Nanobody variants against the urease accessory protein UreD

A tryptophan on a β-strand is the most distinctive residue of this site on UreD, a urease accessory protein from Micrococcales. Arginines lie nearby, and a loop bearing glutamates leads into its strand. All structures and binding effects described here were computed, and none was observed in an experiment.

The target, which may be one domain of the protein: MVSLPAILTPHAVTVRRLTGEGAHGPVHAGPVTLRRVRVEATTRLVRDRTGAETTSTARLFTRPEHGPVPPGSLVLLDEGTALERWATVISAAHQYTPPAPEHYDHALT

The starting nanobody: QLQLVESGGGLVQAGGSMRLSCAASRNIEEDIMGWHRQAPGKQRELVAKITDEGIFYADSVKGRFTISRDNTKNTVYLQMNSLKVEDTAVYYCAAQDFNTAREYWGQGTQVTVSS

Backbone model:
């Protein structure tokens, strides 16, 4: 039962979790702040939930207690700065290989 | 769908003032709104941004430009004072849709500052 170290998770993000599809496109829950997360600015190609290649420009690492942030969810990056923007979760991976810390790795647009 | 239409550009002498307007086709209260500009031969740059968390300006325009939003008119403004020749550019209104994160851009309005 090893958590991600606090020194590696100094950030906070606001998320709006995808909850379904409505008549006017995706439906998201209200905003929730996740603290003690890690955001990295990283450009890479990833595959989305349909298998298509998509460019990711950021990664979000969360702890199990944060709960799922499924693909299609929105993440507010750089809140309170000129770089503030919403990103979409392209993919999420559960990383659980004890004794390494359990976490979730999200590719963001 | 979101449509953005800029207006208010034109020719102005250095030291003068000008106000740009960006009319949106729907309520934009929850969206991230901004003004960008592109001078000939240069990359498009952020000029000003308004979010729920605050208002941000490029260093080159701080103290001279003011962004504001009138949600009852679905309109974003850029008040430009103490204009310089270096402010000459096409000015674009941009939005990021709160619900989808899609970006929308207007077609731009030309601002020309003569000495």
């Amino acid at each position: 039962m090893v958590s991600l170290p606090a020194i590696l998770t100094p950030h906070a993000v606001t998320v709006r979790r995808l909850t379904g599809e409505g008549a006017h496109g995706p439906v998201h829950a209200g905003p929730v702040t996740l603290r003690r997360v890690r955001v990295e600015a990283t450009t890479r190609l990833v595959r989305d939930r349909t298998g298509a290649e998509t460019t990711s420009t950021a990664r979000l690492f969360t702890r199990p207690e944060h709960g799922p942030v499924p693909p299609g969810s929105l993440v507010l990056l750089d809140e309170g700065t000129a770089l503030e923007r919403w990103a979409t979760v392209i993919s999420a991976a559960h990383q659980y290989t004890p004794p390494a810390p359990e976490h979730y790795d999200h590719a963001l647009t | 769908q979101l449509q953005l239409v800029e207006s208010g550009g034109g020719l102005v002498q250095a030291g003068g003032s000008m106000r740009l307007s960006c009319a949106a086709s729907r309520n934009i209260e929850e969206d991230i709104m901004g003004w960008h500009r592109q001078a000939p031969g240069k990359q498009r740059e952020l000029v000003a941004k308004i979010t729920d968390e605050g208002i941000f300006y490029a260093d080159s325009v701080k103290g001279r430009f003011t962004i504001s939003r009138d949600n009852t008119k679905n309109t974003v403004y850029l008040q430009m004072n103490s204009l310089k020749v270096e402010d000459t550019a096409v000015y674009y209104c941009a939005a990021q849709d709160f619900n989808t994160a899609r970006e929308y851009w207007g077609q731009g309005t030309q601002v020309t500052v003569s000495s």

Residues are numbered sequentially along each chain, not by an antibody scheme. The binder's CDR2 loop faced target residues Glu79 to Glu84, its CDR1 lay against target Glu84 and Arg85, and its CDR3 met target Trp86, Arg16 and His28. Every change was made in the binder, on the best design so far, called the parent.

The first design made the change Phe98→Tyr in CDR3. The phenylalanine had rested against target Arg16 and Trp86, with its backbone hydrogen-bonded to Arg16. Due to this change, the predicted interaction was greatly reinforced, and the design became the parent. Tyrosine made the same contacts, so they do not explain the gain, though its more polar ring may suit a place beside arginine.

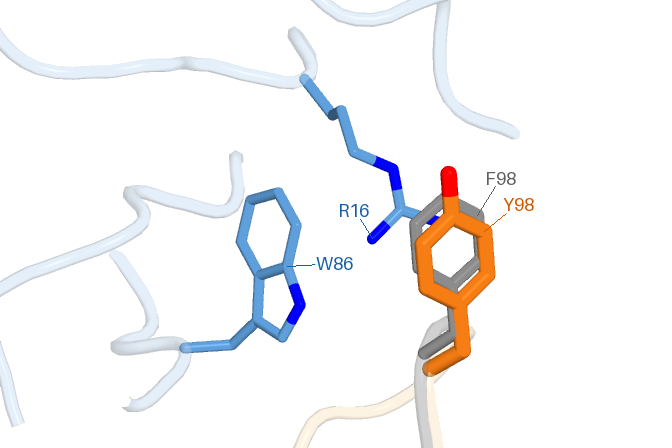
Phe98→Tyr beside target Arg16 and Trp86, with the old side chain gray, the new one orange and target residues blue. Here and below, any dashes link polar atoms that lie close in one sampled model; a bond that most other predictions lack is treated as absent in the text.

Ile32→Tyr in CDR1 was paired with Glu53→Asn in CDR2. The isoleucine had touched target Glu84 and Arg85, while the glutamate lay against target Gly80, Glu84 and the like-charged Glu79. Swapped into the parent, the pair impaired predicted binding and was dropped. Both new residues hydrogen-bonded to target Glu84, and the tyrosine also reached Leu76 and Trp86, but binder Lys49 lost its packing against target Ala82. The added contacts may have come at the expense of the existing fit.

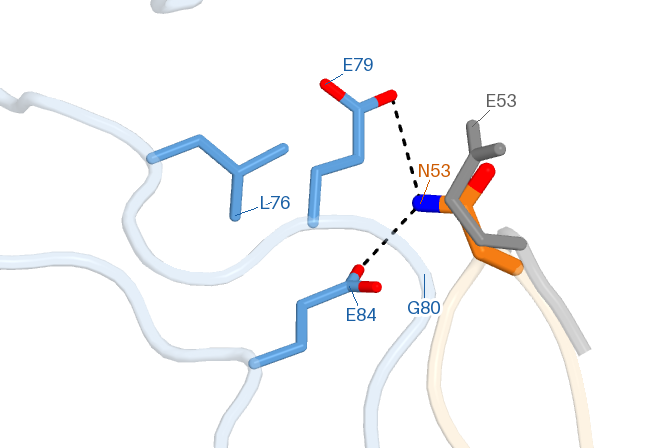
Glu53→Asn with target Leu76, Glu79, Gly80 and Glu84.

Thr51→Ile changed a CDR2 residue that both touched and hydrogen-bonded to target Glu84. With isoleucine, modelled binding came out far weaker than for the parent. The nanobody could not be placed reliably. Both side chains are β-branched, but isoleucine is larger and has no hydroxyl, so it probably deprived the glutamate of a polar partner.

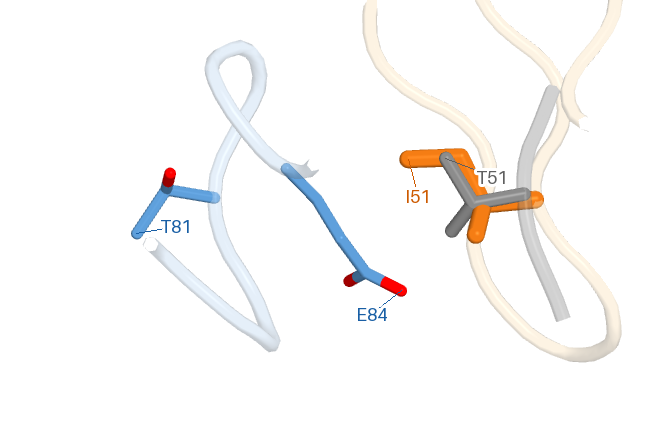
Thr51→Ile with target Thr81 and Glu84.

Asp52→Arg reversed the charge of a CDR2 residue that only grazed target Glu84. The computed interaction was reinforced as a result, and Arg52 was carried forward. The arginine found no lasting partner, although the backbone of binder Asn99 regained a hydrogen bond to target His28 seen in the starting design. A plausible reason for the gain is electrostatic, since charge can act on an acidic loop without direct contact.

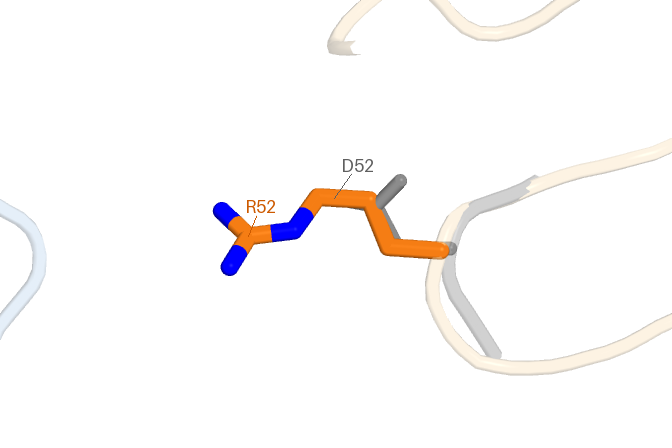
Asp52→Arg, with no target residue near enough to draw.

Lys49→Leu replaced a CDR2 residue that leaned on target Ala82 and hydrogen-bonded to the target backbone at Ala82 and Glu84. Put into the parent, it severely impaired predicted binding. No trustworthy arrangement of the complex emerged. Lysine's amine can donate hydrogen bonds to backbone carbonyls, and leucine probably fell short because it cannot.

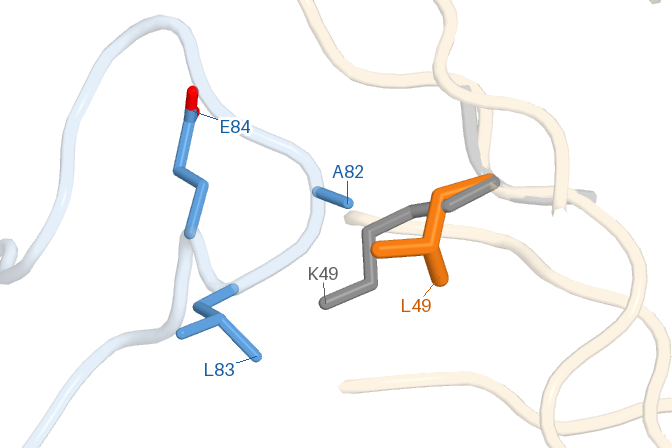
Lys49→Leu laid onto the parent's pose, with target Ala82, Leu83 and Glu84.

Phe56→Leu altered the CDR2 ring lying along target Gly80, Thr81 and Ala82. With leucine, predicted binding was far weaker than the parent's, and the binding geometry was uncertain. Small residues leave a loop's backbone accessible, and a broad, flat ring may cover such a surface better than a branched chain.

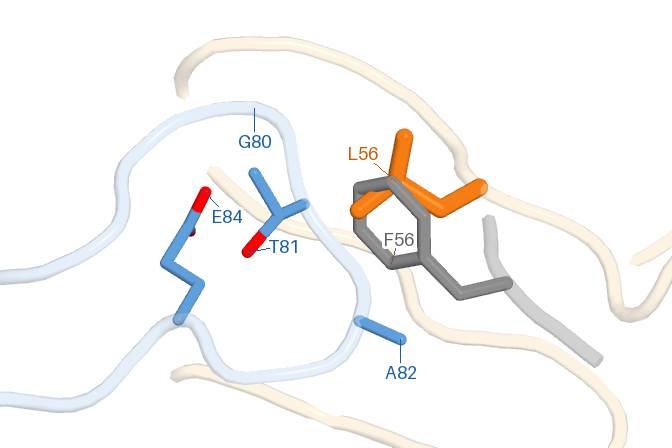
Phe56→Leu with target Gly80, Thr81, Ala82 and Glu84.

Ile32→Pro came together with Tyr98→Phe. In this parent the isoleucine touched target Glu84, Arg85 and Trp86, and the tyrosine met target Arg16 and Trp86. Due to the pair, the modelled interaction was badly undermined, leaving no dependable contacts to read. Phenylalanine had already fared worse at position 98. Proline may also have distorted CDR1, but its share cannot be separated.

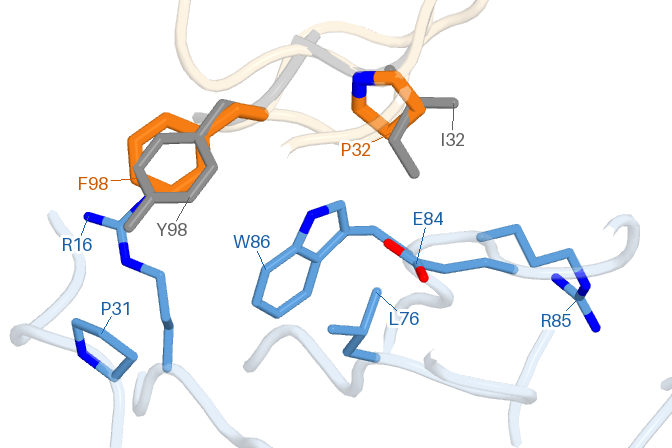
Tyr98→Phe and Ile32→Pro with target Arg16, Pro31, Leu76, Glu84, Arg85 and Trp86.

Gln96→Phe changed a CDR3 residue that lay against target Trp86 and hydrogen-bonded to its backbone. Swapped into the parent, it sharply reduced expected binding. The nanobody's position was left unresolved. A phenyl ring cannot reproduce an amide's hydrogen bond, and its bulk may have crowded the strand.

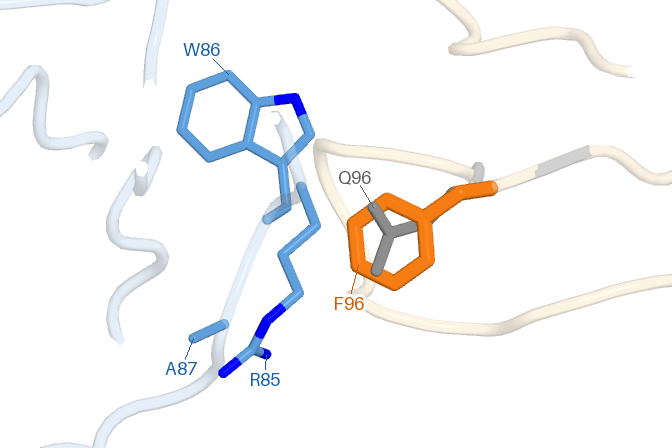
Gln96→Phe laid onto the parent's pose, with target Arg85, Trp86 and Ala87.

Tyr98→Gln exchanged the ring against target Arg16 and Trp86 for a flexible amide. With glutamine, computed binding came out far below the parent's. It kept the backbone bond to Arg16, added a side-chain bond and still touched Trp86, but it no longer packed against the arginine. Binder Glu53 also lost contact with target Glu84. An aromatic face seems to be worth more here than an extra hydrogen bond.

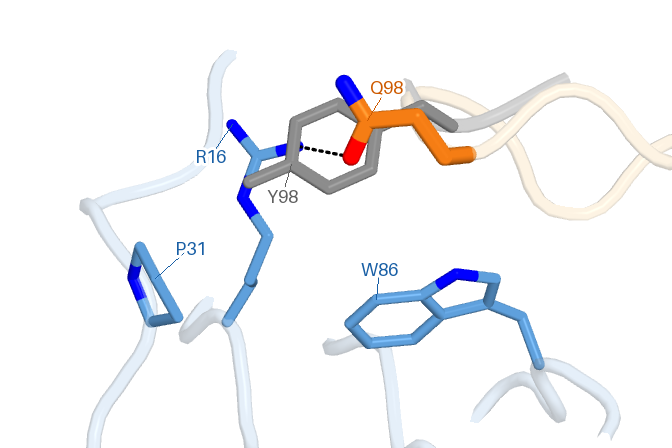
Tyr98→Gln with target Arg16, Pro31 and Trp86.

Thr51→Lys was combined with Asn99→Trp in CDR3. The threonine had hydrogen-bonded to target Glu84, and the asparagine to target Arg16 and, through its backbone, His28. Together the changes greatly undermined the predicted interaction, and no reliable complex was obtained. Each put a much larger side chain in place of a compact polar one, so either could have spoiled the fit.

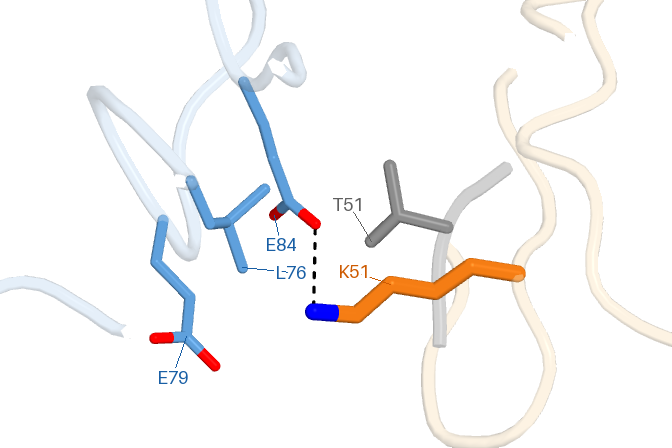
Thr51→Lys with target Leu76, Glu79 and Glu84.

Asn99→Glu was made alone, at the same residue bonded to target Arg16 and His28. Introduced into the parent, it left predicted binding about the same and was not kept. The glutamate formed a salt bridge with Arg16 and preserved the backbone bond to His28. The attraction may have been offset by the cost of drawing charged groups away from water.

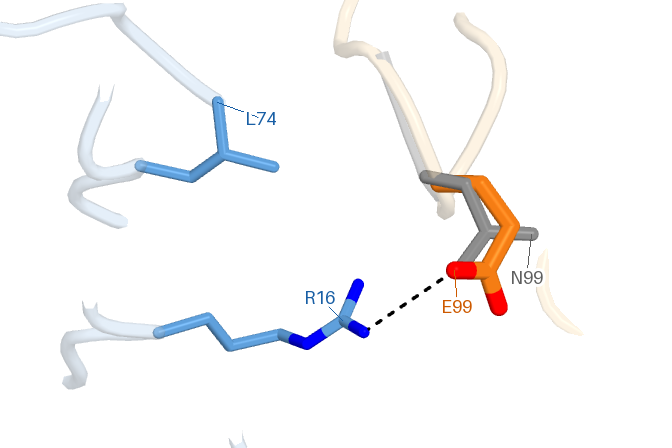
Asn99→Glu with target Arg16 and Leu74.

Ile32→Asn put a polar residue of similar size where isoleucine had met target Glu84, Arg85 and Trp86. With it, modelled binding came out far weaker than for the parent. Asparagine only brushed those residues. Binder Lys49 also lost its packing against target Ala82, and binder Asn99 its bond to target His28, suggesting that nonpolar contact at position 32 helps seat the other loops.

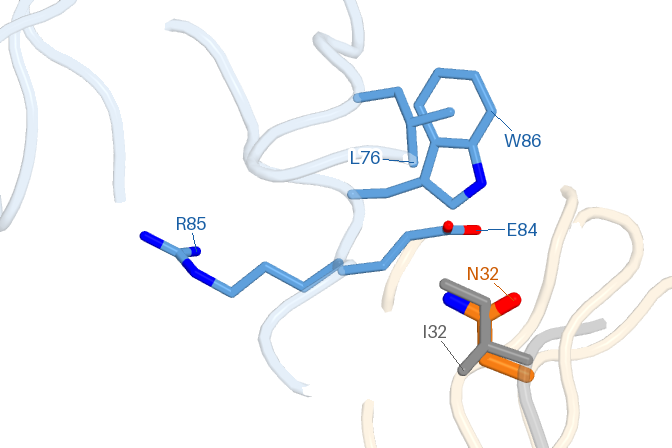
Ile32→Asn with target Leu76, Glu84, Arg85 and Trp86.

Gln96→Val shortened the side chain that reached the backbone of target Trp86. Due to this change, the computed interaction was heavily undermined, and the nanobody had no well-defined placement. Since small valine fared poorly just as large phenylalanine had, the missing amide is a likelier common cause than size.

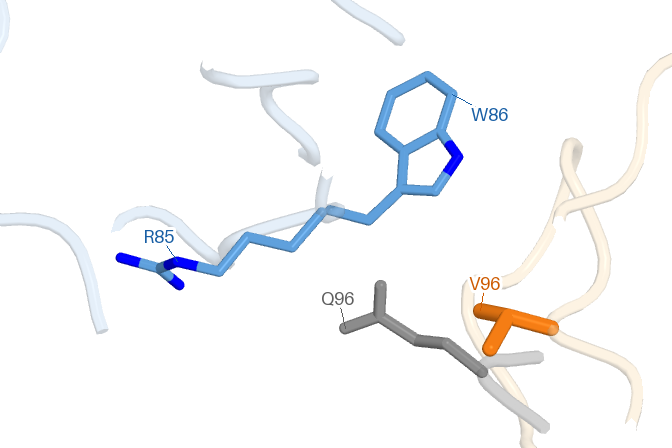
Gln96→Val with target Arg85 and Trp86.

Thr51→Asn and Gly54→Lys were made together in CDR2. The threonine had hydrogen-bonded to target Glu84, while the glycine had no consistent contact. Swapped into the parent, the pair boosted predicted binding, and both were carried forward. Asn51 kept the bond to Glu84, and Lys54 lay along target Glu79, forming salt bridges with it and Glu84. Binder Glu53 no longer sat against the like-charged Glu79. The binder's framework Leu46 gained packing against target Ala82 as Lys49 lost it, and binder Gln96 reached target Arg85. Better charge matching is a reasonable explanation, though neither change was tested alone.

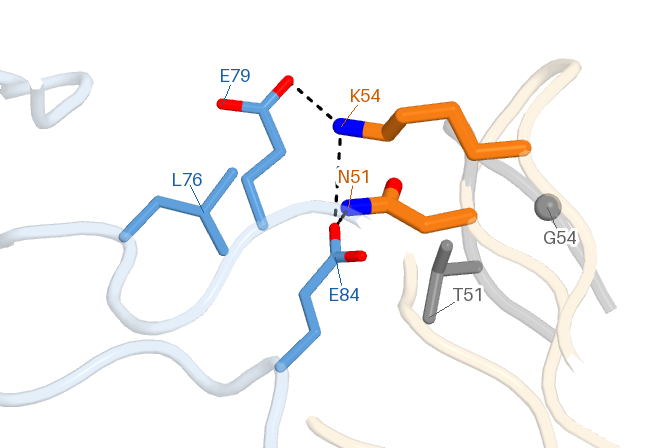
Thr51→Asn and Gly54→Lys with target Leu76, Glu79 and Glu84.

Lys54→His was paired with Gln96→Leu. The lysine had bridged target Glu79 and Glu84, and the glutamine had touched target Arg85 and Trp86 while bonding to the latter's backbone. With both changes, expected binding was far weaker than the parent's, and the model was too uncertain to show contacts. Histidine is mostly uncharged at neutral pH and leucine has no polar tip, so either or both could have been responsible.

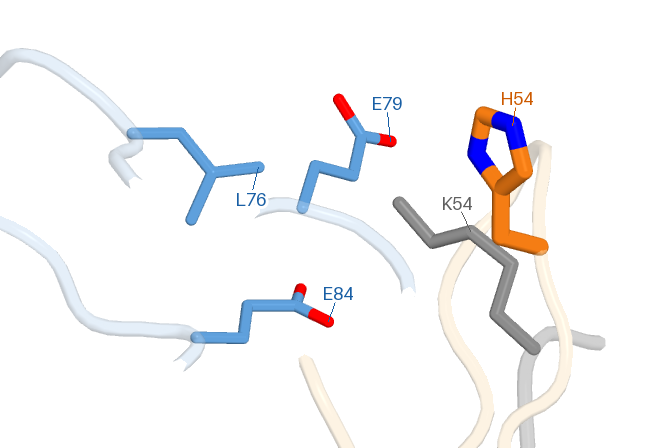
Lys54→His with target Leu76, Glu79 and Glu84.

Lys49→Tyr replaced the amine bonded to the target backbone at Ala82 and Glu84. The predicted interaction was greatly undermined by it, and no clear docking arrangement appeared. Tyrosine can donate a hydrogen bond, yet it shared leucine's outcome, which suggests that this spot favors lysine's flexible reach and charged tip.

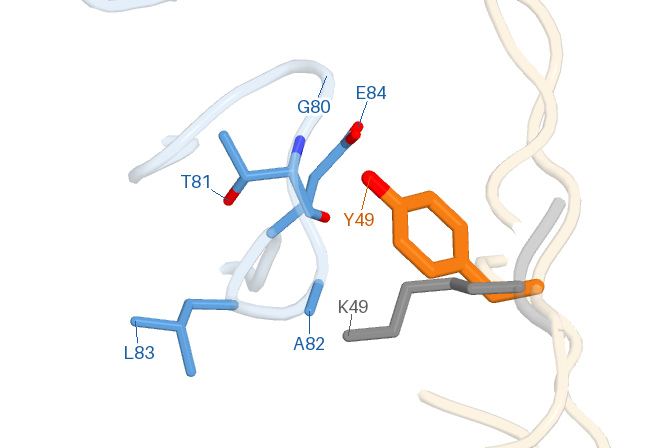
Lys49→Tyr laid onto the parent's pose, with target Gly80, Thr81, Ala82, Leu83 and Glu84.

Ile32→Phe came with Asn51→Tyr. The isoleucine had rested on target Glu84, Arg85 and Trp86, and the asparagine had bonded to Glu84. Placed in the parent, the pair impaired modelled binding. Phe32 kept isoleucine's contacts and added target Leu76, but Tyr51 lost the hydrogen bond and merely skimmed Glu84 and Trp86. Binder Leu46, Lys54 and Gln96 lost their packing against target Ala82, Glu79 and Arg85, respectively. One or both rings may have shifted the nanobody from its seat.

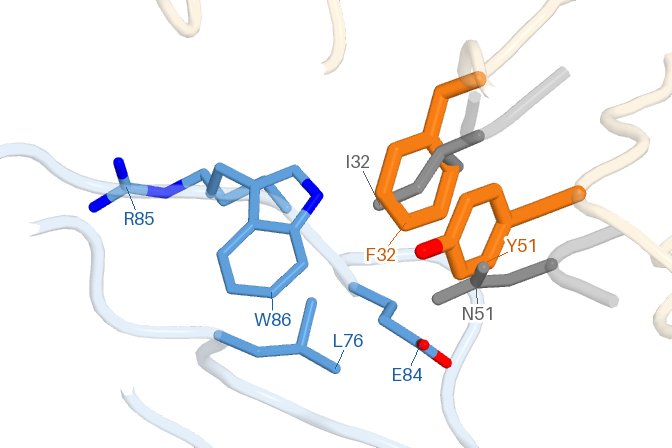
Ile32→Phe and Asn51→Tyr with target Leu76, Glu84, Arg85 and Trp86.

Gln96→Ile changed the residue that touched target Arg85 and Trp86 and bonded to the Trp86 backbone. With isoleucine, predicted binding came out weaker than for the parent. Contact with both residues survived while the hydrogen bond disappeared, supporting the inference that the bond itself mattered.

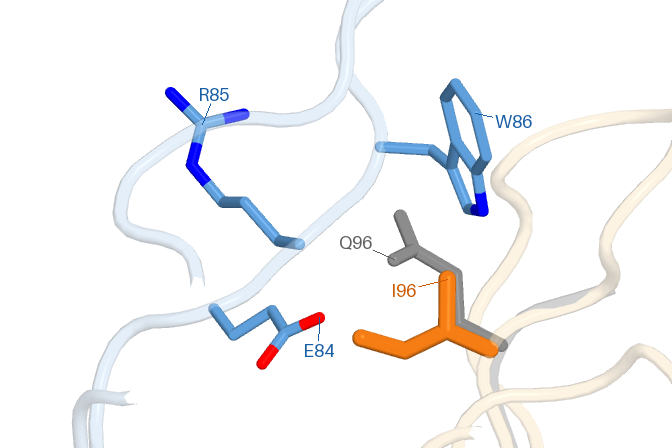
Gln96→Ile with target Glu84, Arg85 and Trp86.

Tyr98→Met and Ala101→Trp were combined in CDR3. Both old residues had touched target Trp86, and the tyrosine also met target Arg16. Due to the pair, the computed interaction was severely undermined, and the complex could not be modelled with confidence. Loss of the ring at 98, crowding at 101, or both could account for this.

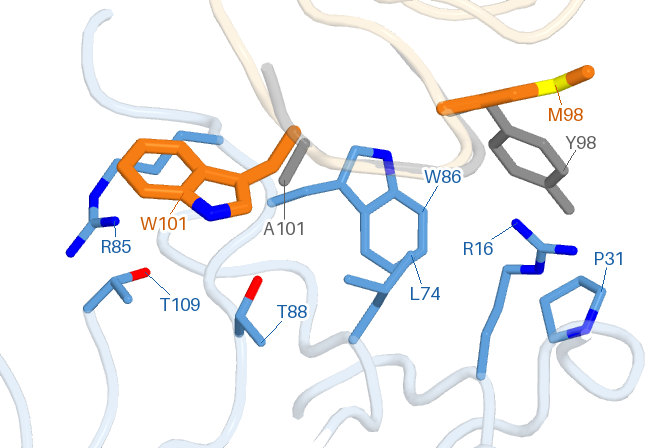
Tyr98→Met and Ala101→Trp laid onto the parent's pose, with target residues including Arg16, Arg85, Trp86 and Thr88.

The best design overall carried Phe98→Tyr, Asp52→Arg, Thr51→Asn and Gly54→Lys. It had a confidently modelled interface and was predicted to bind far better than the start.

Its sequence: QLQLVESGGGLVQAGGSMRLSCAASRNIEEDIMGWHRQAPGKQRELVAKINREKIFYADSVKGRFTISRDNTKNTVYLQMNSLKVEDTAVYYCAAQDYNTAREYWGQGTQVTVSS

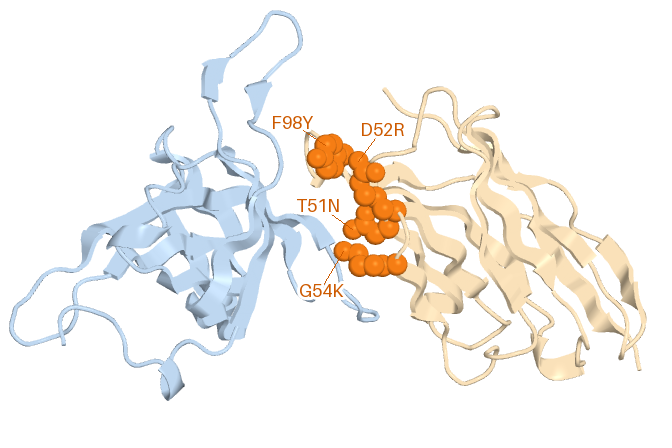
The whole final complex, with the target pale blue, the binder pale orange and side chains that differ from the start as orange spheres.

Around target Trp86 and Arg16, the predictions favor a binder with an aromatic ring at position 98, preferably tyrosine, and a glutamine at 96 to hydrogen-bond to the strand's backbone. They also favor isoleucine at 32 for nonpolar contact. Asparagine fared poorly there, while proline and aromatic rings at 32, like tryptophan in place of Ala101, were tried only in pairs that lost ground. Binder position 99 accepted asparagine or glutamate about equally.

Along the target's acidic loop, the predictions favor a binder with lysine at 49 for the backbone, phenylalanine at 56 to cover the small residues, and a compact hydrogen-bonding residue, threonine or asparagine, at 51. Positive charge appears welcome nearby, as arginine at 52 and, alongside Asn51, lysine at 54. The changes they most consistently disfavor are hydrophobic or aromatic replacements at 49, 51 and 96, and removal of the rings at 56 and 98.